The site on this DUF4440 domain-containing protein poses a mixed chemical problem: small hydrophobic patches lie among charged side chains, glutamines and exposed backbone. A binder, here an antibody Fv, has to cover nonpolar surface while offering partners to the polar groups it takes out of water.

Target sequence: MNAIIIPSLSLLLSLEEGVWRAFVAGDADADAALLDDDFVGVYASGFSNRDEHVAPLRAGPAAVRYQLDQARLVWAAPGAGLLSYRAQWLRPNAEQEETMYISSLWLRRDGRWRNLFSQDTPVP

Starting Fv: VH: EVQLVESGGGLVQPGGSLRLSCAASGYTFDDDLMNWVRQAPGKGLEWMGWINTLSGYTIYADSVKGRFTFSLDTSKSTAYLQMNSLRAEDTAVYYCAREKSLRGLDYWGQGTLVTVSS VL: DIQMTQSPSSLSASVGDRVTITCKASQNINNFLAWYQQKPGKAPKALIYSASTLQSGVPYRFSGSGSGTDFTLTISSLQPEDFATYYCQQTLSRRETFGQGTKVEIK

Predicted complex (target, then binder):
């Protein structure tokens, strides 16, 4: 039914901000709701699945503030979109902001958008 | 449009307590940092800390840590500043200021004066 | 804490002058710097964030530059309404800090 929707940049960025809001709130259920069952995260620490992405939020927030900018729609098709952007953010125990460049693949399944893949490129 | 209104300032004796309010309107009060900034008469701006309006996470400047507490009532779109053990050097105009992400303190209240004297 | 030092503390200028205010951080803050304008008896007003990005509604005669430790606010042609005190602020650290201010006065 909704497989013909080609996502806009603003839609994908809004979805991505949903994940970041879950990080700020420490809301494991909100994070899980945005991830596909087959989610793969690629991080400096290694690969992550959906449960591993969600689990740290049960101990509290993963971010205390964030800003997303320089967003671009790298690729879009019916029911799928690849978003890339820059994030600047502060971890709960960090003294200073971190900068990362992030790519996220979103899929529409069963009338909902789900994050299937995310990869972080940290800026040293 | 976006408005921040401080209230609760006044005259208080050293060692006393006072609670300031910052009522927000014109935007969704659940995705920003509410900063408190004070300015002593004839002096510059002093950052006091912030509270994240979504999580309640707080950061305090060393000068007020332990004596001042930030809190929220999200049903009223209001941030609070509880000041205890007040000292003469706490005499200042107190501002609340919204920080949306890292885009600076884009909206400020008009300030409320707190005077600590005998 | 990251210390922010503004120069000069005050200056006198005439309408139409180019005014330059500097802000120096005690350590590398990349571009995590904002500028504010405050007129007597008023709350501060945001001018610039991320070192060089103008806030909405701020006149183009204001510009910011710099990265790392050295930052500059420039007013290309001073107007009567620009006589005010200007503050920089770093936002890299969890404990944000302001510079001490630069007062711009009419000559």
């Amino acid at each position: 039914m909704n497989a013909i929707i080609i996502p806009s940049l603003s839609l994908l960025l809004s979805l991505e901000e949903g994940v970041w809001r879950a990080f700020v709130a420490g809301d494991a259920d909100a994070d899980a709701a945005l991830l596909d069952d087959d989610f793969v995260g690629v991080y400096a620490s290694g690969f992550s699945n959906r449960d591993e992405h969600v689990a740290p939020l049960r101990a509290g927030p993963a971010a205390v503030r964030y800003q997303l900018d320089q967003a671009r729609l790298v690729w879009a098709a019916p029911g799928a979109g690849l978003l890339s952007y820059r994030a600047q953010w502060l971890r709960p125990n960090a003294e200073q902001e971190e900068t990362m460049y992030i790519s996220s693949l979103w899929l529409r399944r069963d009338g909902r958008w789900r994050n299937l893949f995310s990869q972080d490129t940290p800026v040293p | 449009e976006v408005q921040l209104v401080e209230s609760g300032g006044g005259l208080v004796q050293p060692g006393g307590s006072l609670r300031l309010s910052c009522a927000a309107s014109g935007y969704t009060f659940d995705d920003d940092l509410m900063n408190w900034v004070r300015q002593a008469p004839g002096k510059g701006l002093e950052w006091m800390g912030w509270i994240n309006t979504l999580s309640g996470y707080t950061i305090y400047a060393d000068s007020v840590k332990g004596r001042f507490t930030f809190s929220l009532d999200t049903s009223k779109s209001t941030a609070y500043l509880q000041m205890n053990s007040l000292r003469a050097e706490d005499t200042a105009v107190y501002y609340c200021a919204r920080e949306k992400s890292l885009r600076g303190l884009d909206y400020w209240g008009q300030g409320t004066l707190v005077t600590v004297s005998s | 804490d990251i210390q922010m030092t503004q120069s000069p503390s005050s200056l006198s200028a005439s309408v139409g002058d180019r005014v330059t205010i500097t802000c120096k951080a005690s350590q590398n803050i990349n571009n995590f710097l904002a500028w504010y304008q405050q007129k007597p008896g008023k709350a501060p007003k945001a001018l610039i964030y991320s070192a060089s990005t103008l806030q909405s509604g701020v006149p183009y005669r204001f510009s910011g530059s710099g990265s790392g430790t050295d930052f500059t606010l420039t007013i290309s042609s001073l107007q009567p309404e620009d006589f005010a005190t200007y503050y920089c602020q770093q936002t890299l650290s969890r404990r944000e800090t302001f510079g001490q201010g630069t007062k711009v006065e009419i000559k």

All structures and binding outcomes here are computed predictions, with no measurements behind them. Numbering is sequential along each chain and follows no antibody convention. Each variant is made from and compared with the parent sequence, the best design up to that point.

## Variant 1: heavy-chain 101

Swapping heavy-chain Ser101 to Thr in CDR-H3 is predicted to preserve affinity. Threonine keeps the hydrogen bond to the backbone of target Tyr66, while its packing moves from target Gln67 to Arg65 and Tyr66. Contacts lapse elsewhere, including those of heavy-chain Tyr57 with target Pro92, in what looks like an even trade. The swap is not kept.

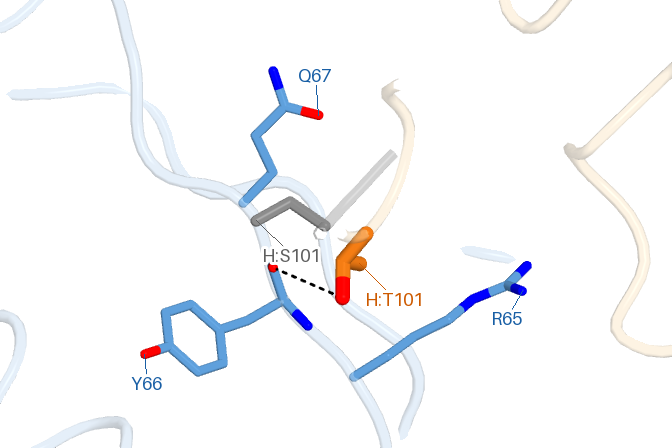
Heavy-chain Ser101 (gray) to Thr (orange), with target Arg65, Tyr66 and Gln67 (blue). These views use one predicted model apiece and draw its polar contacts as dashes; the text follows the consensus of the predictions, so the two can differ.

## Variant 2: heavy-chain 52, light-chain 92 and 96

Combining heavy-chain Asn52 to Glu with light-chain Leu92 to Asn and Glu96 to Leu ranks far below the parent sequence for predicted binding. No reliable pose emerges, and the swaps are dropped. Leucine cannot replace the salt bridge from light-chain Glu96 to target Arg65, a plausible cause, although any of the three swaps could contribute.

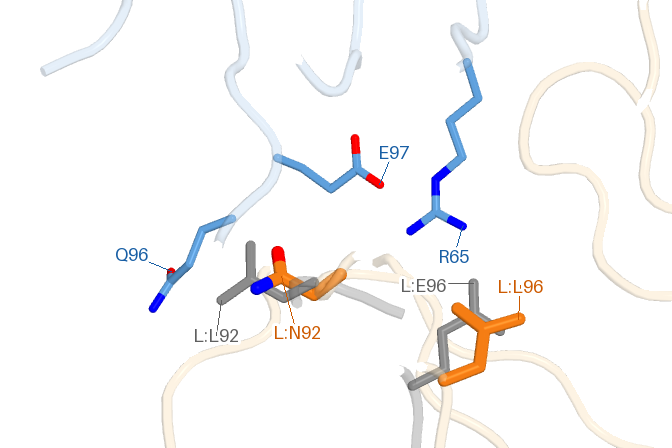
Light-chain Leu92 to Asn and Glu96 to Leu, with target Arg65, Gln96 and Glu97.

## Variant 3: heavy-chain 103

Heavy-chain Arg103 to His leaves the Fv holding the target about as tightly in the model. This CDR-H3 arginine only grazes target Gln67, whereas histidine hydrogen-bonds to it. Heavy-chain Ser101 meanwhile loses its bond to the target Tyr66 backbone, perhaps cancelling the gain. The parent sequence stands.

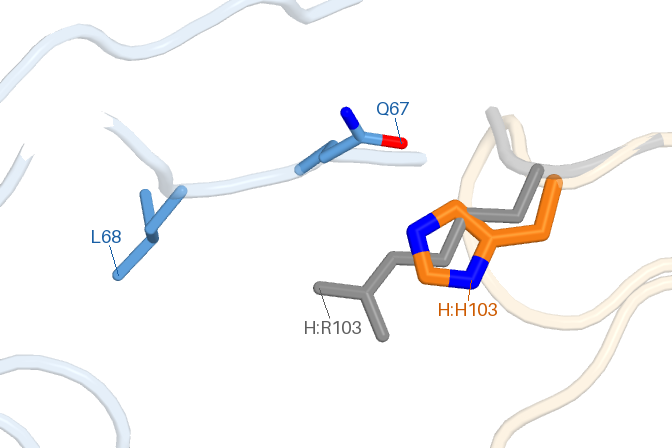
Heavy-chain Arg103 to His, with target Gln67 and Leu68.

## Variant 4: heavy-chain 55

With heavy-chain Ser55 to Lys in place, the Fv is expected to bind far more loosely. The small CDR-H2 serine rests against Val24 on a target helix, where a long, charged side chain may fit poorly. The variant cannot be placed with confidence and is discarded.

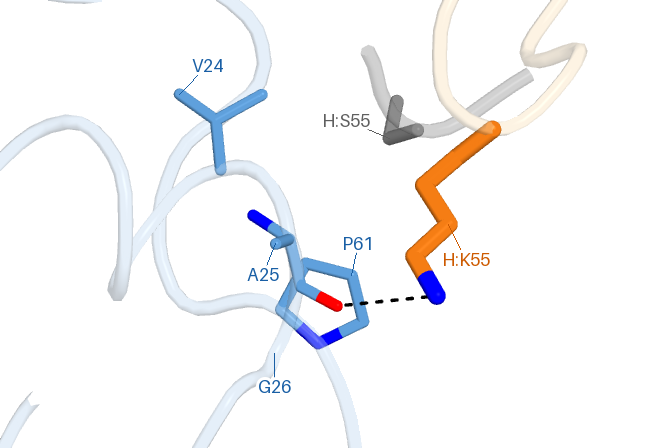
Heavy-chain Ser55 to Lys, with target Val24, Ala25, Gly26 and Pro61.

## Variant 5: heavy-chain 54 and 55, light-chain 92

Heavy-chain Leu54 to Arg and Ser55 to Thr, with light-chain Leu92 to Phe, are predicted to reduce affinity sharply. In the parent sequence, heavy-chain Leu54 lies against target Arg21, Val24 and Ala25, so arginine would bring positive charge to a nonpolar patch beside a like charge. With three swaps and no dependable pose, that explanation is tentative. None is kept.

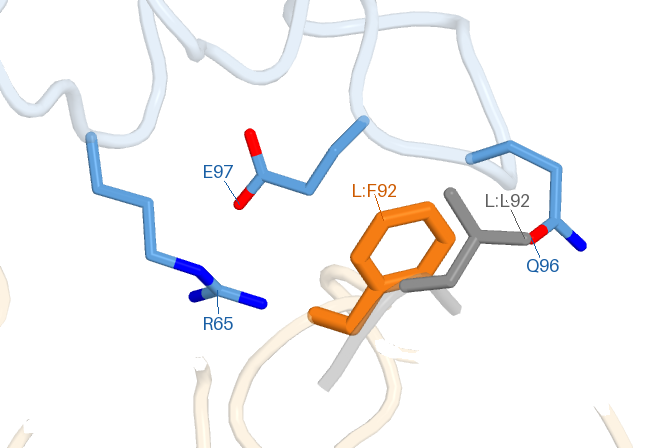
Light-chain Leu92 to Phe, with target Arg65, Gln96 and Glu97.

## Variant 6: heavy-chain 102

The heavy-chain Leu102 to Arg variant ranks far lower for computed binding. Leucine nestles among target Arg65, Gln67, Gln88 and Glu97, and its backbone hydrogen-bonds to that Gln67. Arginine may be too long or be repelled by target Arg65, but no trustworthy pose is available to check. Leucine stays.

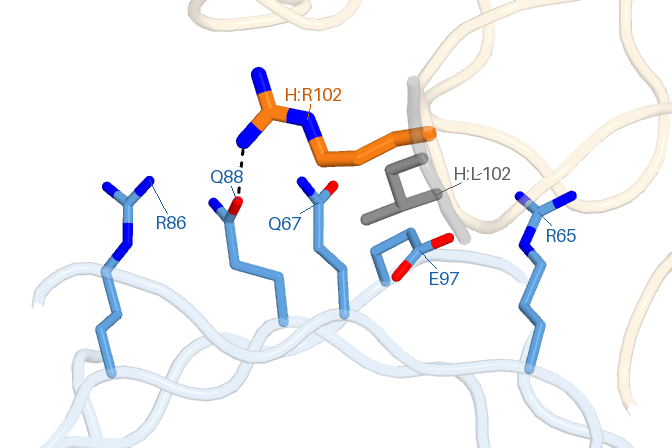
Heavy-chain Leu102 to Arg, with target Arg65, Gln67, Arg86, Gln88 and Glu97.

## Variant 7: heavy-chain 102

Heavy-chain Leu102 to Phe makes the predicted hold on the target much weaker. The binding mode is again unresolved, and the swap is dropped. Since phenylalanine is uncharged, the result suggests that size and shape limit what fits against target Gln67 and Gln88.

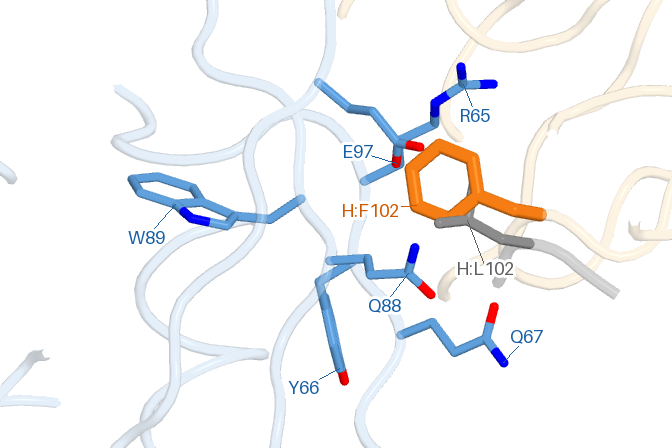
Heavy-chain Leu102 to Phe, with target Arg65, Tyr66, Gln67, Gln88, Trp89 and Glu97.

## Variant 8: heavy-chain 52

Once heavy-chain Asn52 to Gln is introduced, the Fv is predicted to bind more tightly. This CDR-H2 position keeps its hydrogen bond to the target Val64 backbone and now also packs against target Val24 and Val64. The extra methylene seems to add nonpolar contact without sacrificing the amide, although heavy-chain Ser101 loses its bond to target Tyr66. This variant becomes the parent sequence.

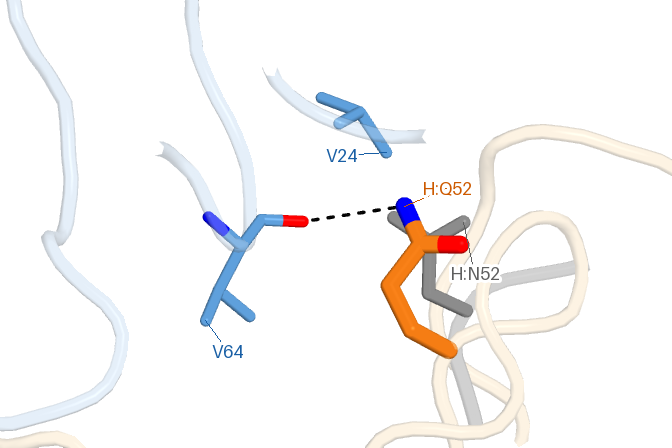
Heavy-chain Asn52 to Gln, with target Val24 and Val64.

## Variant 9: light-chain 94

Light-chain Arg94 to Lys in CDR-L3 is predicted to enhance affinity. Like arginine, lysine lies against target Leu90 and Glu95, holding the latter through a salt bridge and a backbone-to-backbone hydrogen bond. It gives up a bond to the target Pro92 backbone, while heavy-chain Ser101 regains its bond to target Tyr66. This exchange does not clearly explain the gain. The swap is carried forward.

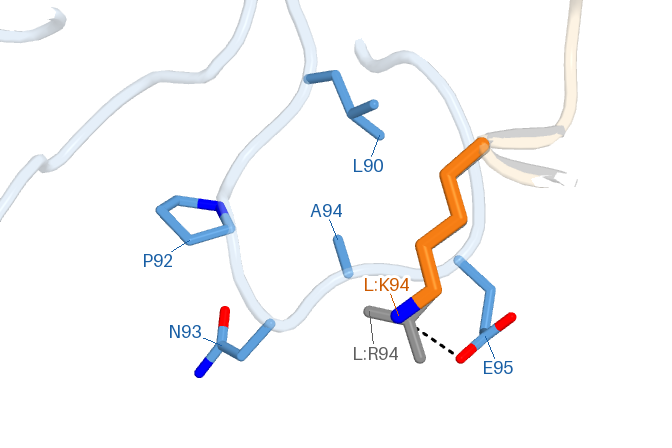
Light-chain Arg94 to Lys, with target Leu90, Pro92, Asn93, Ala94 and Glu95.

## Variant 10: heavy-chain 101 and 102, light-chain 92

A variant with heavy-chain Ser101 to Gly and Leu102 to Ile, plus light-chain Leu92 to Tyr, ranks about level with the parent sequence for predicted binding. Glycine loses the hydrogen bond to target Tyr66, and isoleucine retains only the packing against target Gln67 and Gln88. Tyrosine adds packing against target Glu97, which may compensate. The set is not adopted.

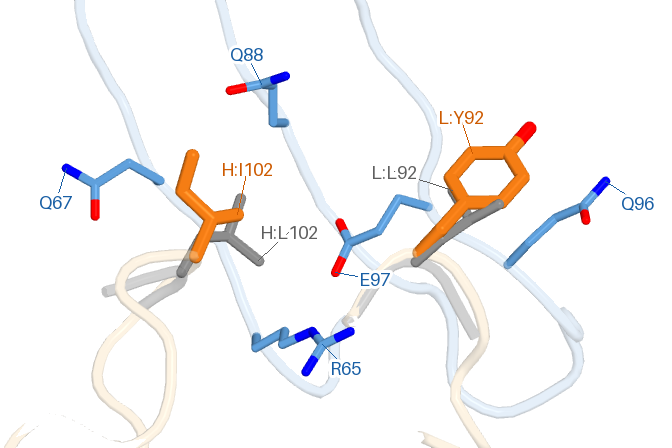
Heavy-chain Leu102 to Ile and light-chain Leu92 to Tyr, with target Arg65, Gln67, Gln88, Gln96 and Glu97.

## Variant 11: heavy-chain 33

Heavy-chain Leu33 to Ile in CDR-H1 leaves modelled binding much as before. Both isomers rest against target Arg65, so branching appears to matter little here. Elsewhere, added packing on target Arg21 and Arg65 accompanies lost hydrogen bonds to the backbone of target Tyr66 and Glu95. Leucine is retained.

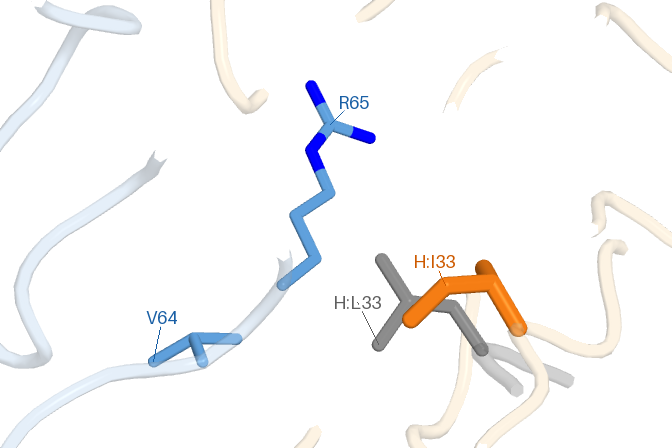
Heavy-chain Leu33 to Ile, with target Val64 and Arg65.

## Variant 12: heavy-chain 31 and 54, light-chain 92

With heavy-chain Asp31 to Phe and Leu54 to Phe alongside light-chain Leu92 to Asn, the Fv is expected to bind far more loosely. Phenylalanine cannot reproduce the aspartate's salt bridge to target Arg21 or its hydrogen bond to target Tyr66, and the second ring may crowd target Val24 and Ala25. No credible pose helps apportion the loss, and all three swaps are discarded.

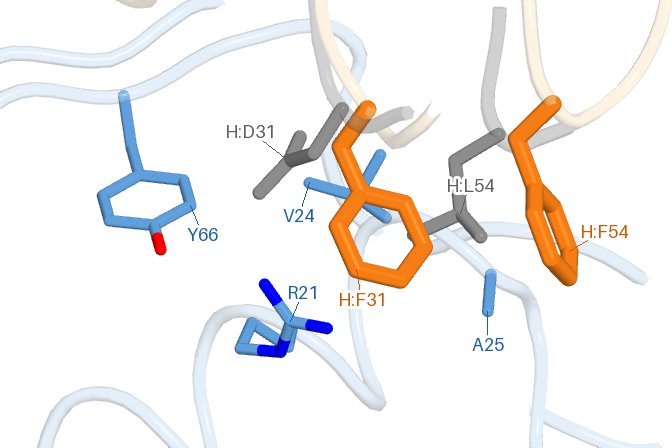
Heavy-chain Asp31 to Phe and Leu54 to Phe, with target Arg21, Val24, Ala25 and Tyr66.

## Variant 13: light-chain 96

Light-chain Glu96 to Asp is predicted to preserve affinity. The shorter acid still forms the salt bridge to target Arg65, suggesting that charge matters more than reach. Light-chain Ser93 trades its hydrogen bond to the target Glu95 backbone for one from its own backbone to target Arg65. The parent sequence is unchanged.

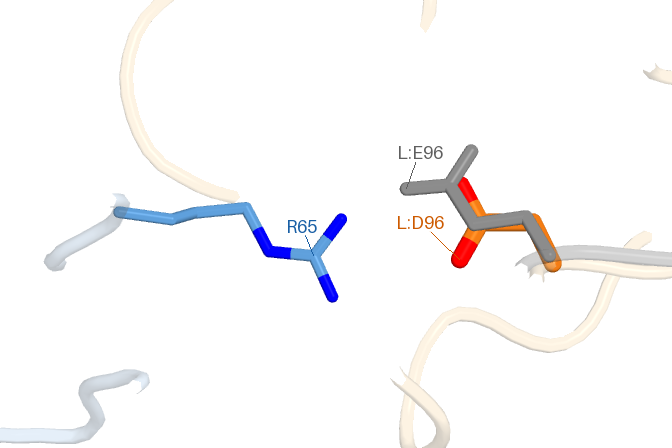
Light-chain Glu96 to Asp, with target Arg65.

## Variant 14: heavy-chain 30

The heavy-chain Asp30 to Thr variant ranks lower for computed binding. The CDR-H1 aspartate forms a salt bridge with target Arg21, whereas threonine finds no lasting contact. The pose shifts and heavy-chain Ser101 loses its bond to target Tyr66, so the charge pair probably helps position the Fv. Aspartate stays.

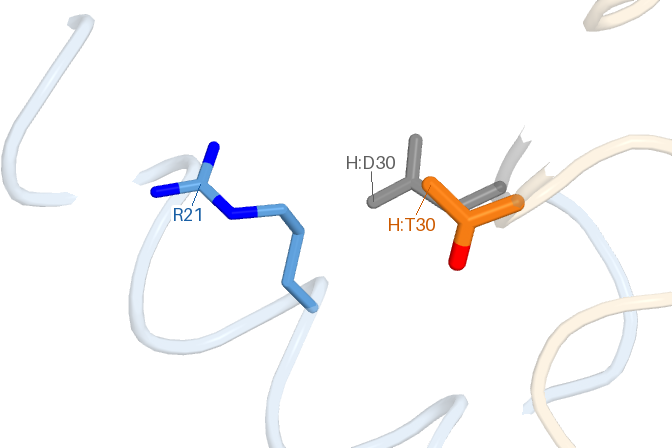
Heavy-chain Asp30 to Thr, with target Arg21.

## Variant 15: heavy-chain 32

Heavy-chain Asp32 to Tyr weakens the predicted hold on the target. Neither residue touches the target consistently, so the effect is presumably indirect. Heavy-chain Asp31 and Ser101 lose their hydrogen bonds to target Tyr66, and heavy-chain Gln52 no longer packs against target Val64. New packing on target Arg65 and Gln67 apparently fails to compensate, and the swap is dropped.

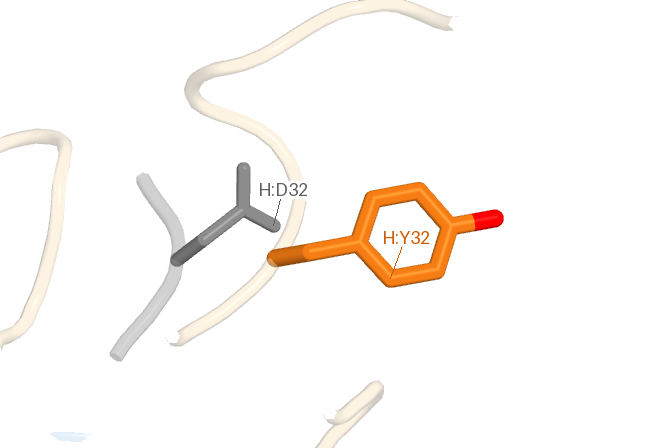
Heavy-chain Asp32 to Tyr, with no target residue near enough to be drawn.

## Variant 16: heavy-chain 54, light-chain 92 and 93

Once heavy-chain Leu54 to Phe joins light-chain Leu92 to Val and Ser93 to Ile, predicted binding is far looser. The ring may be too bulky for target Val24 and Ala25, or the adjacent beta-branched residues may disturb CDR-L3's hydrogen bonds to the backbone of target Glu95 and Glu97. The complex is too uncertain to distinguish these possibilities. None of the swaps is kept.

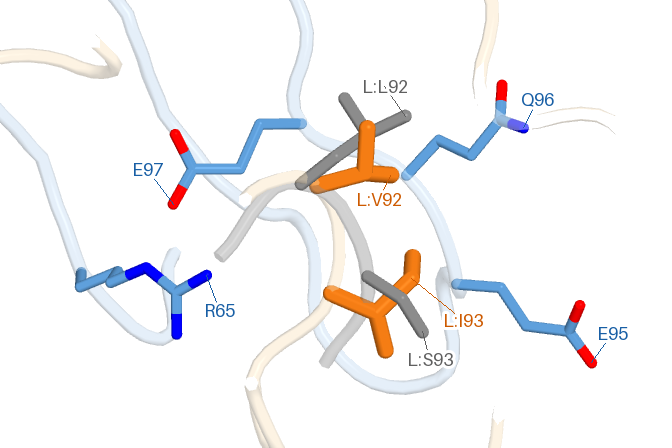
Light-chain Leu92 to Val and Ser93 to Ile, with target Arg65, Glu95, Gln96 and Glu97.

## Variant 17: heavy-chain 101, light-chain 92 and 96

Heavy-chain Ser101 to Gly, with light-chain Leu92 to Tyr and Glu96 to Asp, is predicted to enhance affinity. Tyrosine keeps leucine's contacts and adds a hydrogen bond to target Gln96 and packing against target Glu97. Aspartate maintains the salt bridge to target Arg65, while glycine only brushes target Tyr66 and Gln67. Heavy-chain Tyr57 moves its hydrogen bond from the backbone of target Pro92 to that of Asn93. The tyrosine contacts offer a plausible explanation, but these swaps were neutral in earlier settings and none can be credited alone. All three are kept.

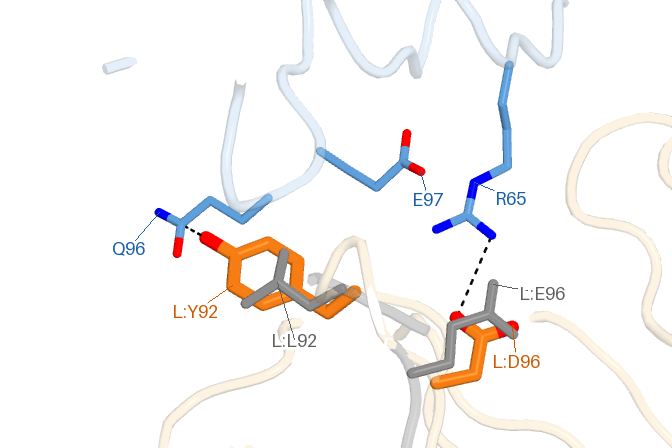
Light-chain Leu92 to Tyr and Glu96 to Asp, with target Arg65, Gln96 and Glu97.

## The resulting design

Variant 17 is the best overall and ranks far above the starting Fv for predicted binding, with a confidently modelled interface. It carries heavy-chain Asn52 to Gln and Ser101 to Gly, and light-chain Leu92 to Tyr, Arg94 to Lys and Glu96 to Asp.

Final Fv: VH: EVQLVESGGGLVQPGGSLRLSCAASGYTFDDDLMNWVRQAPGKGLEWMGWIQTLSGYTIYADSVKGRFTFSLDTSKSTAYLQMNSLRAEDTAVYYCAREKGLRGLDYWGQGTLVTVSS VL: DIQMTQSPSSLSASVGDRVTITCKASQNINNFLAWYQQKPGKAPKALIYSASTLQSGVPYRFSGSGSGTDFTLTISSLQPEDFATYYCQQTYSKRDTFGQGTKVEIK

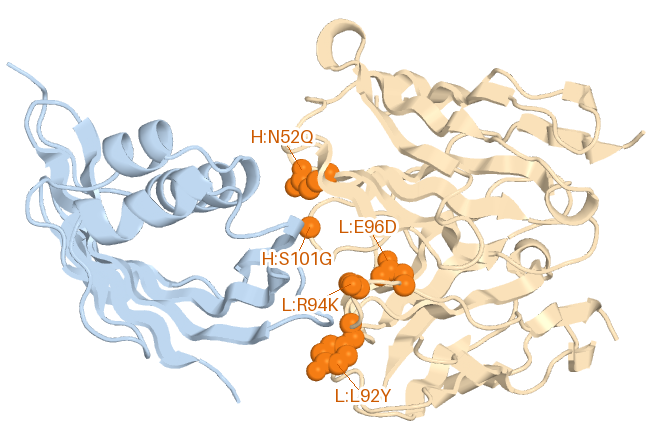
The whole final complex, with the target pale blue, the Fv pale orange and side chains that differ from the start as orange spheres.

## What the target wants from a binder

The predictions favor acids opposite the target's arginines: aspartate at heavy-chain 30 for Arg21, and either acid at light-chain 96 for Arg65. Around target Val24, Ala25 and Val64, they favor heavy-chain Gln52, Leu54 and a small Ser55, alongside the unvaried aromatics Trp50 and Tyr57. Heavy-chain 102 suits a medium aliphatic residue such as leucine, with isoleucine tolerated in combination. Along target Glu95 to Glu97, the preferred arrangement is backbone pairing with CDR-L3, lysine at light-chain 94 and, as part of the final combination, tyrosine at light-chain 92.

The predictions argue against arginine or phenylalanine at heavy-chain 102, lysine at heavy-chain 55, tyrosine at heavy-chain 32 and loss of the acid at heavy-chain 30. Large residues at heavy-chain 54 and a nonpolar one at light-chain 96 also look unfavorable, though that evidence comes only from combined swaps.